Side chains on a three-helix minibinder against a putative Bacteroidota acetyltransferase, mutant by mutant

The surface covered here is mostly helical, with a short stretch of loop. It mixes greasy side chains with charged ones: a hydrophobic strip runs through the middle, acidic residues sit along one side, and a lysine lies towards each end. The target is a putative acetyltransferase from Bacteroidota, and the sequence below may be just one domain of it. The binder is a 67-residue minibinder.

Target sequence: MKITEASIADIKEITQLFYETIQEINSKDYPKDEIDDWSSWHEDVDRWAEEIVKFYFIVAKLDAKIVGIASLATDGYLDLMFVHKDFQRQGIAKKLLDEIEKKASEQQNDLIYSDVSITAKGFFEKYGFKVEKQQLKKSKEKELINFKMTKKMTKNNAW
Starting binder: MSEETKEILLELGRLYRRLQAEAKRLKAEGREEEAFDVRIARAIVRIIIMLIYPLNGDPDFEKYLER

Here is the predicted structure of the unmutated complex.
């Protein structure tokens, strides 16, 4: 498995992964109307292109197939973490998180913070994130329950 | 902002709108995959506008996309 930075050429595969994973995996924790609202963000190609250009956006690949995505803003906001619906529970999310944490240290972020789904909450807790609060977060037309979660970064003493 | 930079932004805005119209036409014809590819091209034009925008001092670059 290789982890590399995404390119604009990856948008079609990335957005399909996002859509299908929300529809098939996250749907176990959210009602259909919220799932449809959330997953409809796959259509906003401008948003995806901007994120790929502006943020640390990585893809995990198996034999040229994108099987996971993650993104980290310059200020330490972990915006995206998704694993392909057919590749769940193979350690892909952990490997992506390790790269995100490495990048956060390189960016000298004091904190990684994220709005974490019900589906992903347990994963982030297992790897050292703390729940700061449960919230109702607006998507497009719907509001979804998720969790503000944070992880403090150990400062790099090498200066 | 120089007049040339402003003219470049206006040309890019026109291209953005033409690509938007093309994507809508392709979608209406049932050519979804081609429409999606055209939307990617449109997104690239938007990024170019966004990169130039801070140099012009105008806080609302969205107006170049909607004309």
């Amino acid at each position: 498995m290789k982890i590399t930075e995404a390119s604009i050429a990856d948008i079609k595969e990335i957005t399909q992964l996002f859509y299908e994973t929300i529809q098939e995996i996250n749907s176990k924790d959210y009602p259909k109307d919220e799932i449809d609202d959330w997953s409809s963000w796959h259509e906003d190609v401008d948003r995806w292109a901007e994120e790929i250009v502006k943020f640390y956006f990585i893809v995990a690949k198996l034999d040229a197939k994108i099987v996971g995505i993650a993104s980290l803003a310059t200020d330490g906001y972990l915006d995206l973490m998704f694993v392909h619906k057919d590749f769940q529970r193979q350690g892909i999310a952990k490997k992506l998180l390790d790269e995100i944490e490495k990048k956060a240290s390189e960016q000298q972020n004091d904190l990684i913070y994220s709005d974490v789904s019900i589906t992903a909450k347990g994963f982030f807790e297992k790897y050292g994130f703390k729940v700061e609060k449960q919230q109702l977060k607006k998507s497009k037309e719907k509001e979804l329950i998720n969790f503000k979660m944070t992880k403090k970064m150990t400062k790099n003493n090498a200066w | 902002m120089s007049e040339e930079t402003k003219e470049i932004l206006l040309e890019l805005g026109r291209l953005y709108r033409r690509l938007q119209a093309e994507a809508k036409r392709l979608k209406a014809e049932g050519r979804e995959e081609e429409a999606f590819d055209v939307r990617i091209a449109r997104a690239i034009v938007r990024i170019i506008i966004m990169l130039i925008y801070p140099l012009n001092g105008d806080p609302d670059f969205e107006k170049y996309l909607e004309r």

Everything said here about structure and binding was computed by models; nothing was measured at the bench, and whether any of these designs binds is unknown.

On the target, I8, I11, K12 and T15 lie in one helical stretch. H42, E43, V45, D46, A49, E50, V53 and K54 are also helical, while D44 is in a loop. The starting binder meets them mainly with its helix 2. There, E33 and D37 form salt bridges with target K12, F36 packs against I11, K12 and V45, and R39 and I40 lie on V45. Further along, R42 pairs with D46, A43 sits on V45 and D46, I44 touches I8, R46 reaches D46 and E50, I47 fills in against A49 and V53, and M50 covers E50 and K54. Helix 1 adds Y16, hydrogen-bonded to D46. Each mutant below was built on the template, meaning the best design so far, and replaced it only if it was predicted to be better.

The first mutant carried two mutations in helix 2, E33D and F36W. In the template, E33 made a salt bridge with target K12, and F36 packed on I11, K12 and V45. The double mutant is expected to be a stronger binder, and it became the template. D33 kept the salt bridge and W36 kept all three of its partners, while D37 lost its own bridge to K12. A larger aromatic surface over the hydrophobic patch may have helped, but the two mutations came together, so neither can be credited.

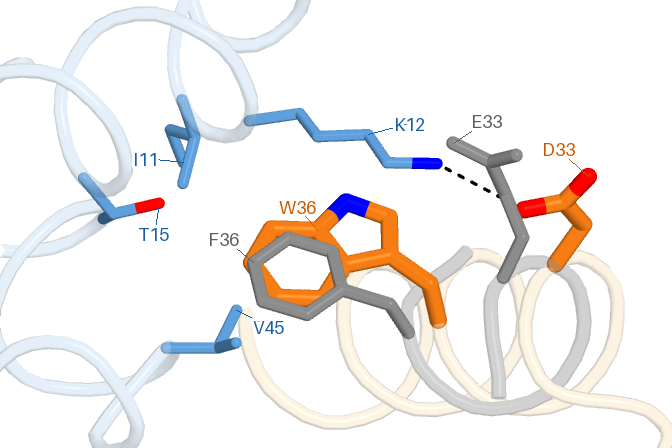
Close-up of E33D and F36W, with the old side chains in gray, the new ones in orange and target residues I11, K12, T15 and V45 in blue. These views use one predicted model apiece and draw its polar contacts as dashes; the discussion ignores those that don't recur across predictions.

Next came Y16F in helix 1. Y16 was hydrogen-bonded to target D46, and this mutation removes only the hydroxyl group. The mutant is less likely to bind, by the model, so the template stayed as it was. F16 had no reliably predicted placement against the target. The probable reason is that phenylalanine cannot make a side-chain hydrogen bond, which leaves an acidic neighbor with nothing polar from this position.

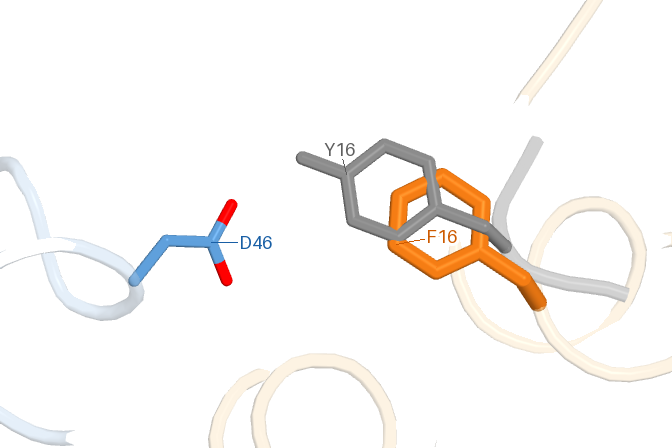
Close-up of Y16F near target residue D46.

R42F replaced the arginine that formed a salt bridge with target D46 from the middle of helix 2. The mutation is predicted to be severely damaging, and the template was kept. The model could not place F42 with any confidence. Phenylalanine has no charge to offer an aspartate, which plausibly accounts for at least part of the loss.

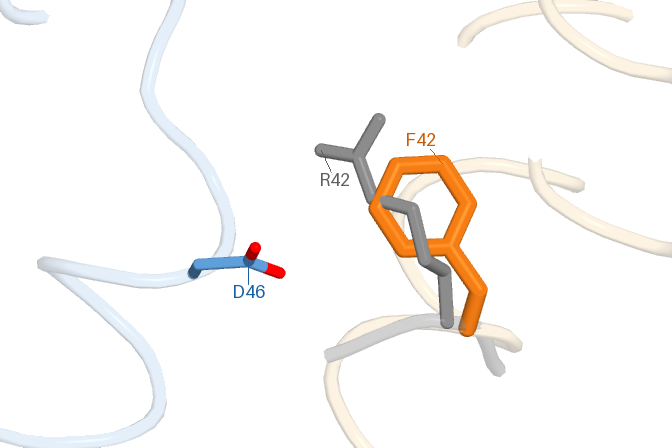
Close-up of R42F near target residue D46.

R46W changed a helix 2 arginine that lay against target D46 and made a salt bridge with E50. Predicted affinity is lower for this mutant, and the template did not change. W46 still packed on D46 and made a hydrogen bond to E50, but the salt bridge was gone, and nearby I40 lost its contact with V45. Swapping a positive charge for a neutral aromatic ring between two acidic residues probably gave up favorable electrostatics.

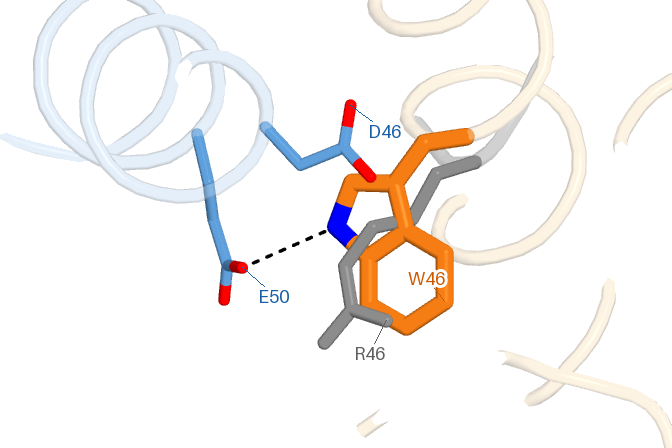
Close-up of R46W near target residues D46 and E50.

The following mutant combined R46A with M50R. R46 had the contacts just described, and M50, one stretch further along helix 2, packed on target E50 and K54. Together the mutations are predicted to be highly damaging, so the template remained in place. Neither A46 nor R50 was given a dependable position. Alanine cannot replace the lost salt bridge to E50, which may be part of the story, but the pair does not show how much each mutation cost.

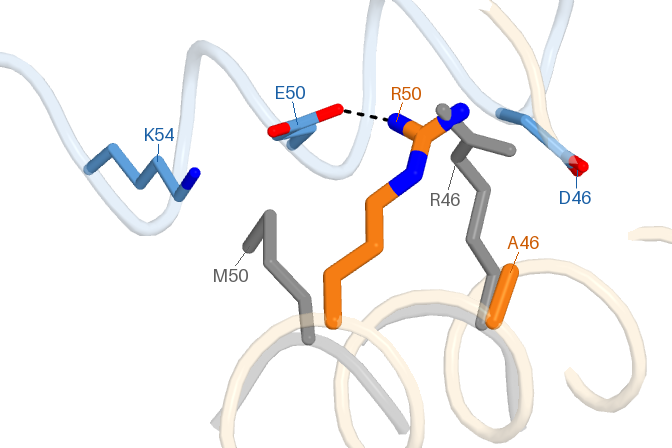
Close-up of R46A and M50R near target residues D46, E50 and K54.

R42L returned to the arginine paired with target D46, this time putting in an aliphatic side chain. This mutant is expected to be a much weaker binder, and the template was retained. L42 had no trustworthy pose. As with phenylalanine, the likely problem is a hydrophobic side chain facing an aspartate where a charged partner used to be.

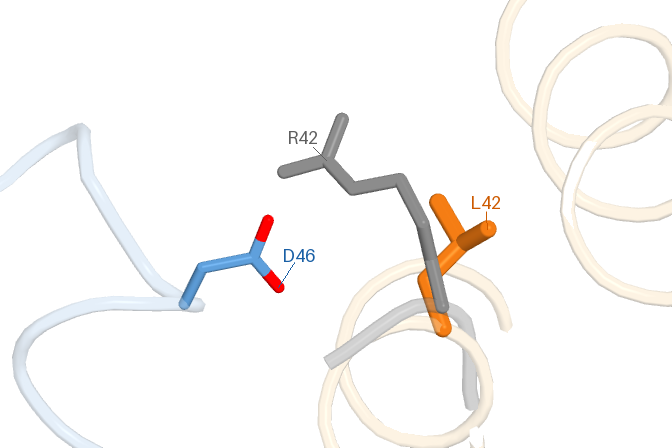
Close-up of R42L near target residue D46.

R42K came together with I47T. R42 held its salt bridge to target D46, while I47 packed on A49 and V53. The double mutant is predicted to be a weaker binder, and the template was not replaced. K42 preserved the salt bridge, T47 kept V53 but lost A49, and I40 let go of V45. The thinner hydrophobic contact around position 47 is a reasonable suspect, since threonine is smaller and more polar than isoleucine, though the lysine cannot be cleared.

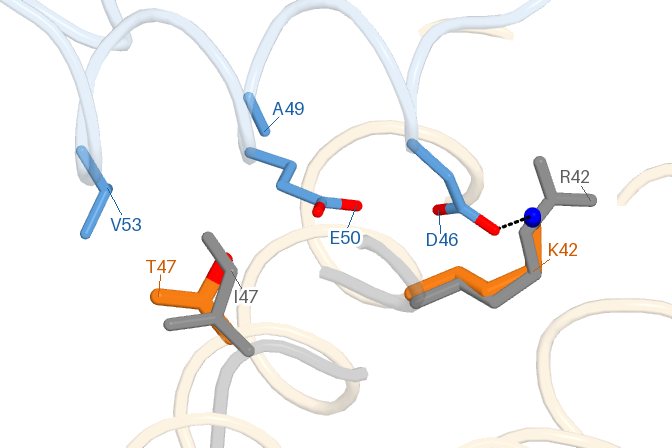
Close-up of R42K and I47T near target residues D46, A49, E50 and V53.

Y16E put an acid in helix 1 where the tyrosine had been hydrogen-bonded to target D46. By the model, this mutant is far less likely to bind, and the template carried on unchanged. E16 could not be placed confidently. Two negative charges near each other should repel, which would explain why the predicted drop was steeper than for Y16F.

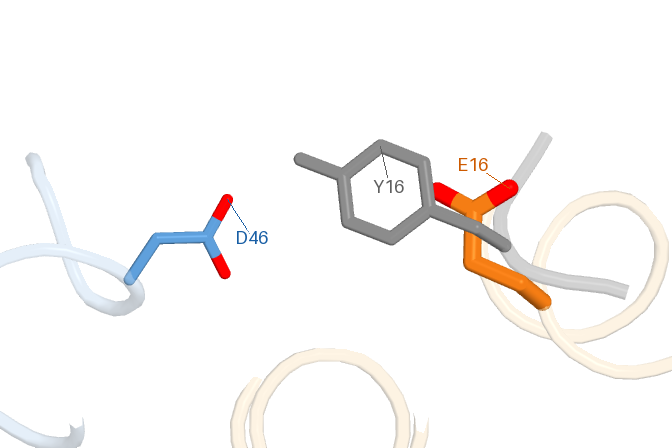
Close-up of Y16E near target residue D46.

R42E and R46T were then made together. In the template, R42 bridged to target D46, and R46 packed on D46 and bridged to E50. The result is predicted to be strongly damaging, so the template stood. Neither new side chain had a settled position. The mutant loses two positive charges and gains a negative one next to an acidic patch, which probably works against binding, but the two effects cannot be separated.

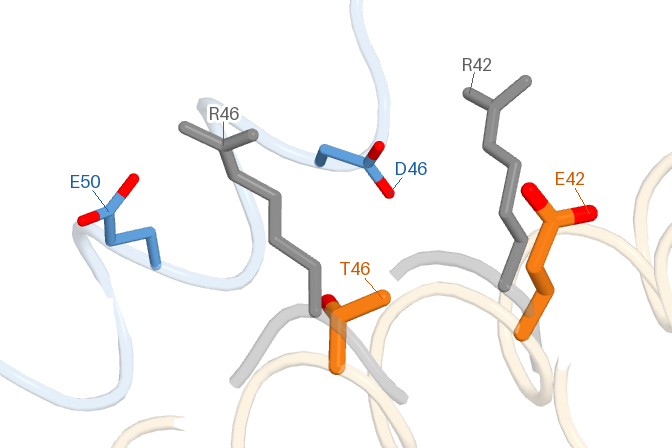
Close-up of R42E and R46T near target residues D46 and E50.

Y53A lies near the end of helix 2, where the tyrosine had no steady contact with the target. This mutation is predicted to be highly advantageous, and the mutant became the new template. A53 made no steady contact with the target either, so the contacts do not explain the gain. An effect within the binder itself is possible, but nothing here shows one.

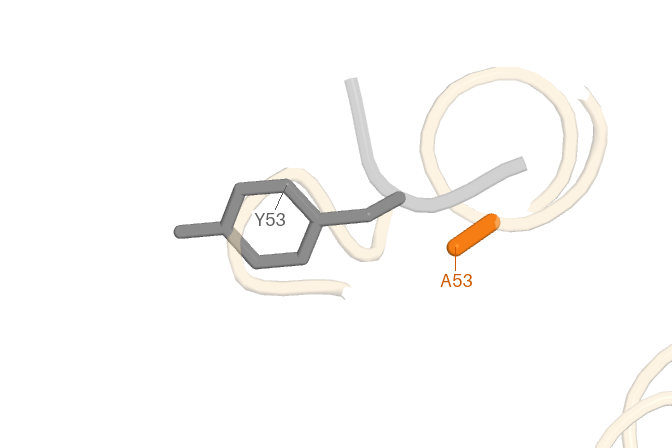
Close-up of Y53A, with no target residue close enough to be drawn.

R42G, now on the Y53A background, removed the whole side chain that made the salt bridge with target D46. Predicted affinity is higher, and this mutant became the template. G42 only grazed D46, while the side chain of neighboring R39 gained a hydrogen bond to the backbone of target E43. Unlike leucine or phenylalanine, glycine puts no greasy side chain beside the aspartate, and that may be why it did not share their fate. Why it should beat arginine is less clear; the new R39 contact may contribute.

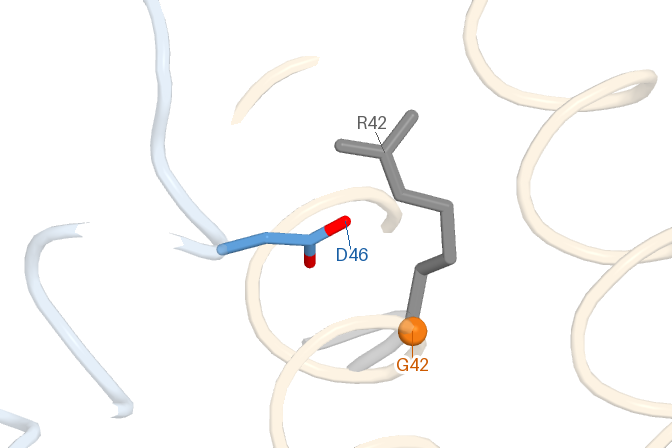
Close-up of R42G near target residue D46.

W36G stripped the tryptophan, which by this stage packed on target I11, K12, T15 and V45. The mutant is expected to be a weaker binder, and the template was kept. G36 had only a slight contact with K12. Around it, D33 gained a backbone hydrogen bond to K12, D37 gained a salt bridge with the same lysine, and I40 shifted from V45 to K12. Those extra contacts evidently did not make up the difference in the model, probably because so much hydrophobic surface had gone.

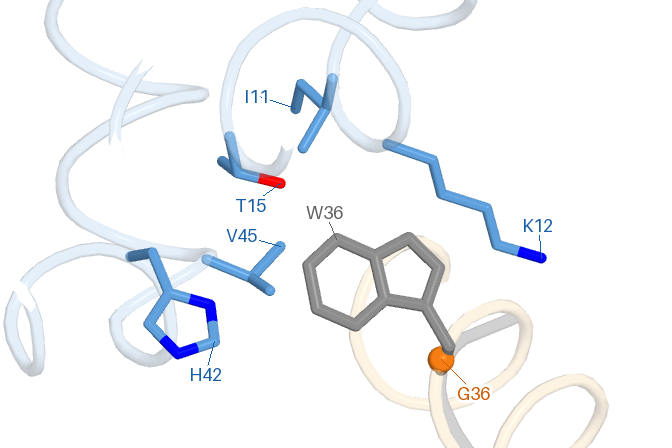
Close-up of W36G near target residues I11, K12, T15, H42 and V45.

W36F tried a smaller aromatic ring in the same place, against the same four target residues. The mutation is predicted to be tolerated, with affinity about level, so the template did not change. F36 held I11, K12 and V45 but not T15. D37 picked up a salt bridge with K12 as D33 lost its own, and I40 came away from I11. Either aromatic side chain seems able to cover the hydrophobic patch.

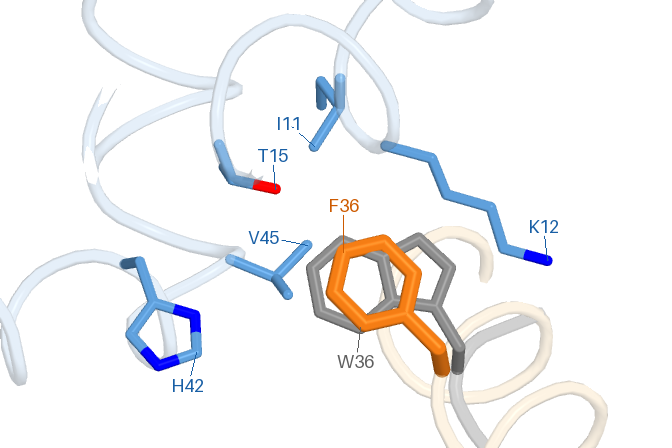
Close-up of W36F near target residues I11, K12, T15, H42 and V45.

I47M was paired with F61V. I47 packed on target A49 and V53, and F61, in helix 3, made only a faint contact with E50. The pair is predicted to be severely damaging, and the template was left alone. M47 still packed on both A49 and V53, V61 had no steady contact with the target, and I40 lost V45. Those changes look too small to explain so large a drop, and the mutations were not tested separately.

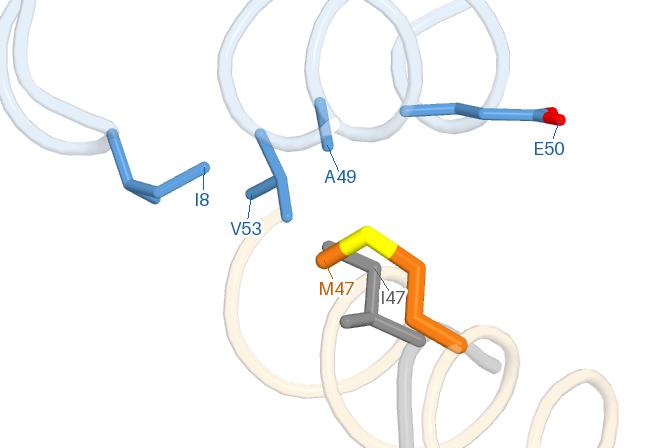
Close-up of I47M near target residues I8, A49, E50 and V53.

R39L removed an arginine whose side chain was hydrogen-bonded to the backbone of target E43 and which also packed on V45. The model expects this mutant to bind about as well as the template, which stayed in place. L39 kept V45 and lost the hydrogen bond. The contact with V45 is hydrophobic enough to suit leucine, which may have balanced the loss.

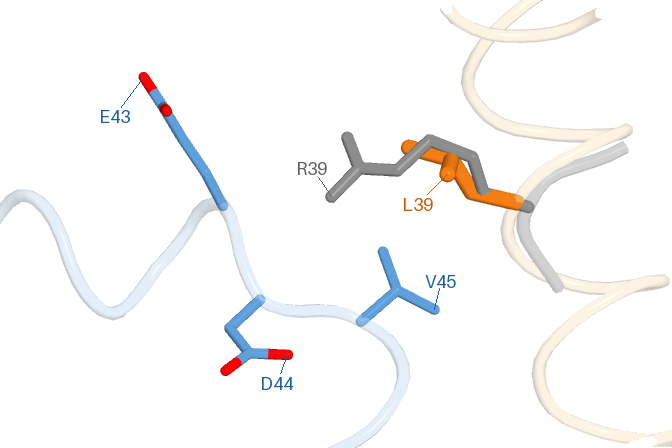
Close-up of R39L near target residues E43, D44 and V45.

A43R replaced a small helix 2 residue that sat directly on target V45 and D46. It is predicted to be a much weaker binder, and the template held. R43 had no believable placement. A positive charge near D46 might have looked attractive, so size is the likelier problem: arginine is far bulkier than the alanine that fitted there.

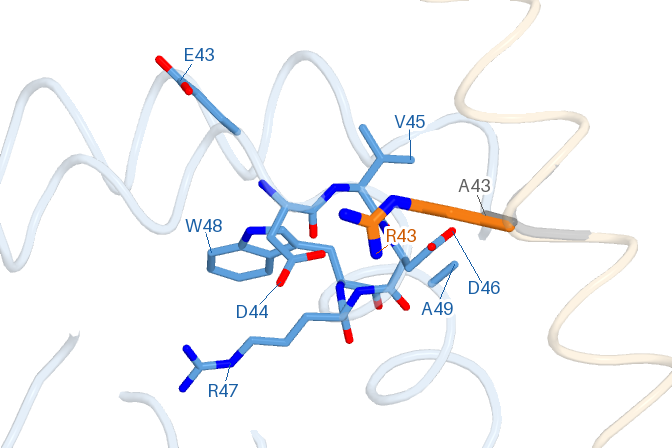
Close-up of A43R, laid onto the earlier design's pose, near target residues E43, D44, V45, D46, R47, W48 and A49.

P54E changed a proline towards the end of helix 2 that had no steady contact with the target. Predicted affinity is essentially unchanged, so the template was not updated. The binder's E54 formed a salt bridge with the target's K54, as opposite charges can. In the model, that extra contact brought no clear benefit.

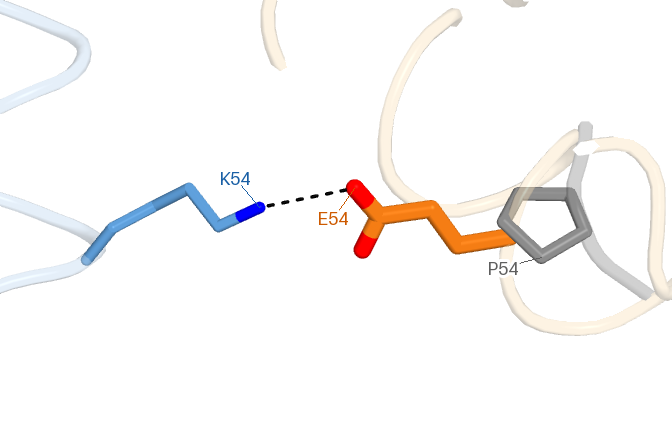
Close-up of P54E near target residue K54.

D33E reversed one of the two earliest mutations, at the position bridging to target K12. The mutant is predicted to be neutral, and the template remained. E33 made the same salt bridge. Both side chains carry the negative charge that a lysine favors, and the difference in length seems to matter little here.

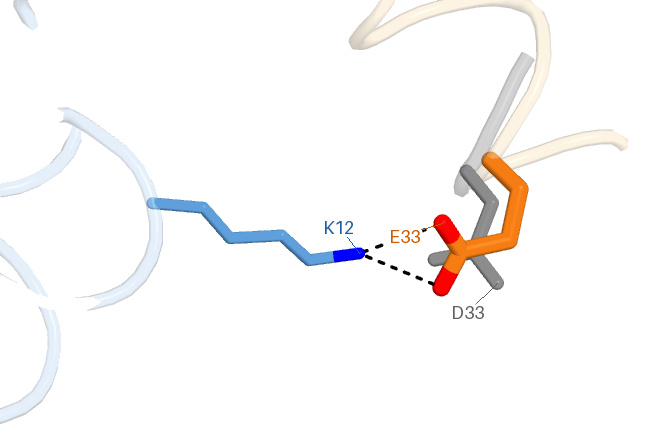
Close-up of D33E near target residue K12.

I47Y put a large aromatic residue where isoleucine packed on target A49 and V53. By the model it is far less likely to bind, and the template was unchanged. Y47 kept V53 but lost A49, and W36 lost its contact with I11. Tyrosine is probably too bulky, and more polar than this hydrophobic spot favors.

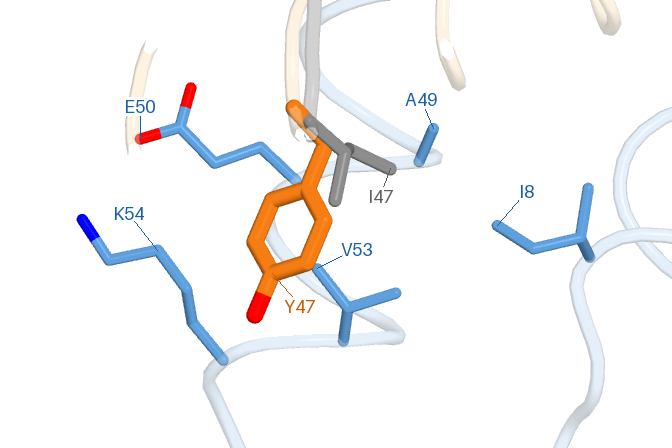
Close-up of I47Y near target residues I8, A49, E50, V53 and K54.

The best design of the series is therefore the template that carries E33D, F36W, Y53A and R42G, and it is predicted to be a far stronger binder than the starting design.

Final binder: MSEETKEILLELGRLYRRLQAEAKRLKAEGREDEAWDVRIAGAIVRIIIMLIAPLNGDPDFEKYLER

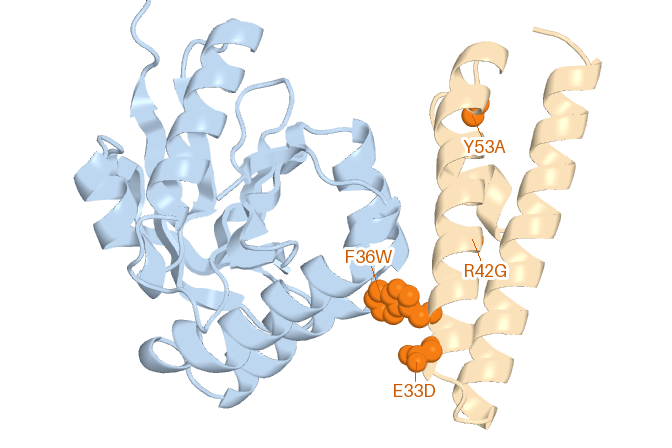
The whole final complex, with the target in pale blue, the binder in pale orange and the side chains that differ from the start shown as orange spheres.

What does this target want from a binder? The predictions favor an acid at position 33 to pair with target K12, and aspartate and glutamate look interchangeable. Position 36 wants an aromatic side chain over I11, K12 and V45. Tryptophan and phenylalanine came out level, while glycine lost ground. Position 47 calls for a compact hydrophobic residue against A49 and V53. Tyrosine was damaging on its own, while threonine and methionine did poorly only in combinations, so the case against those two is weaker.

The acidic side, around D46 and E50, needs more care. Tyrosine at 16 is favored over phenylalanine and, more strongly, over glutamate. Arginine at 46 is favored over tryptophan, and both pairs that removed it also fared badly. Position 43 should stay small. At 42, avoid leucine and phenylalanine. Glycine was preferred to arginine once Y53A was in place, which is a reminder that a salt bridge in a model is not always worth keeping. Lysine and glutamate there were tried only alongside other mutations.

Position 39 accepts arginine or leucine, and 54 accepts proline or glutamate. M50 packs on E50 and K54, but it was changed only once, in a pair, so its own importance remains open. Finally, the large predicted gain from Y53A came at a position with no steady target contact, so residues outside the interface deserve testing too, even when the contacts cannot say why they matter.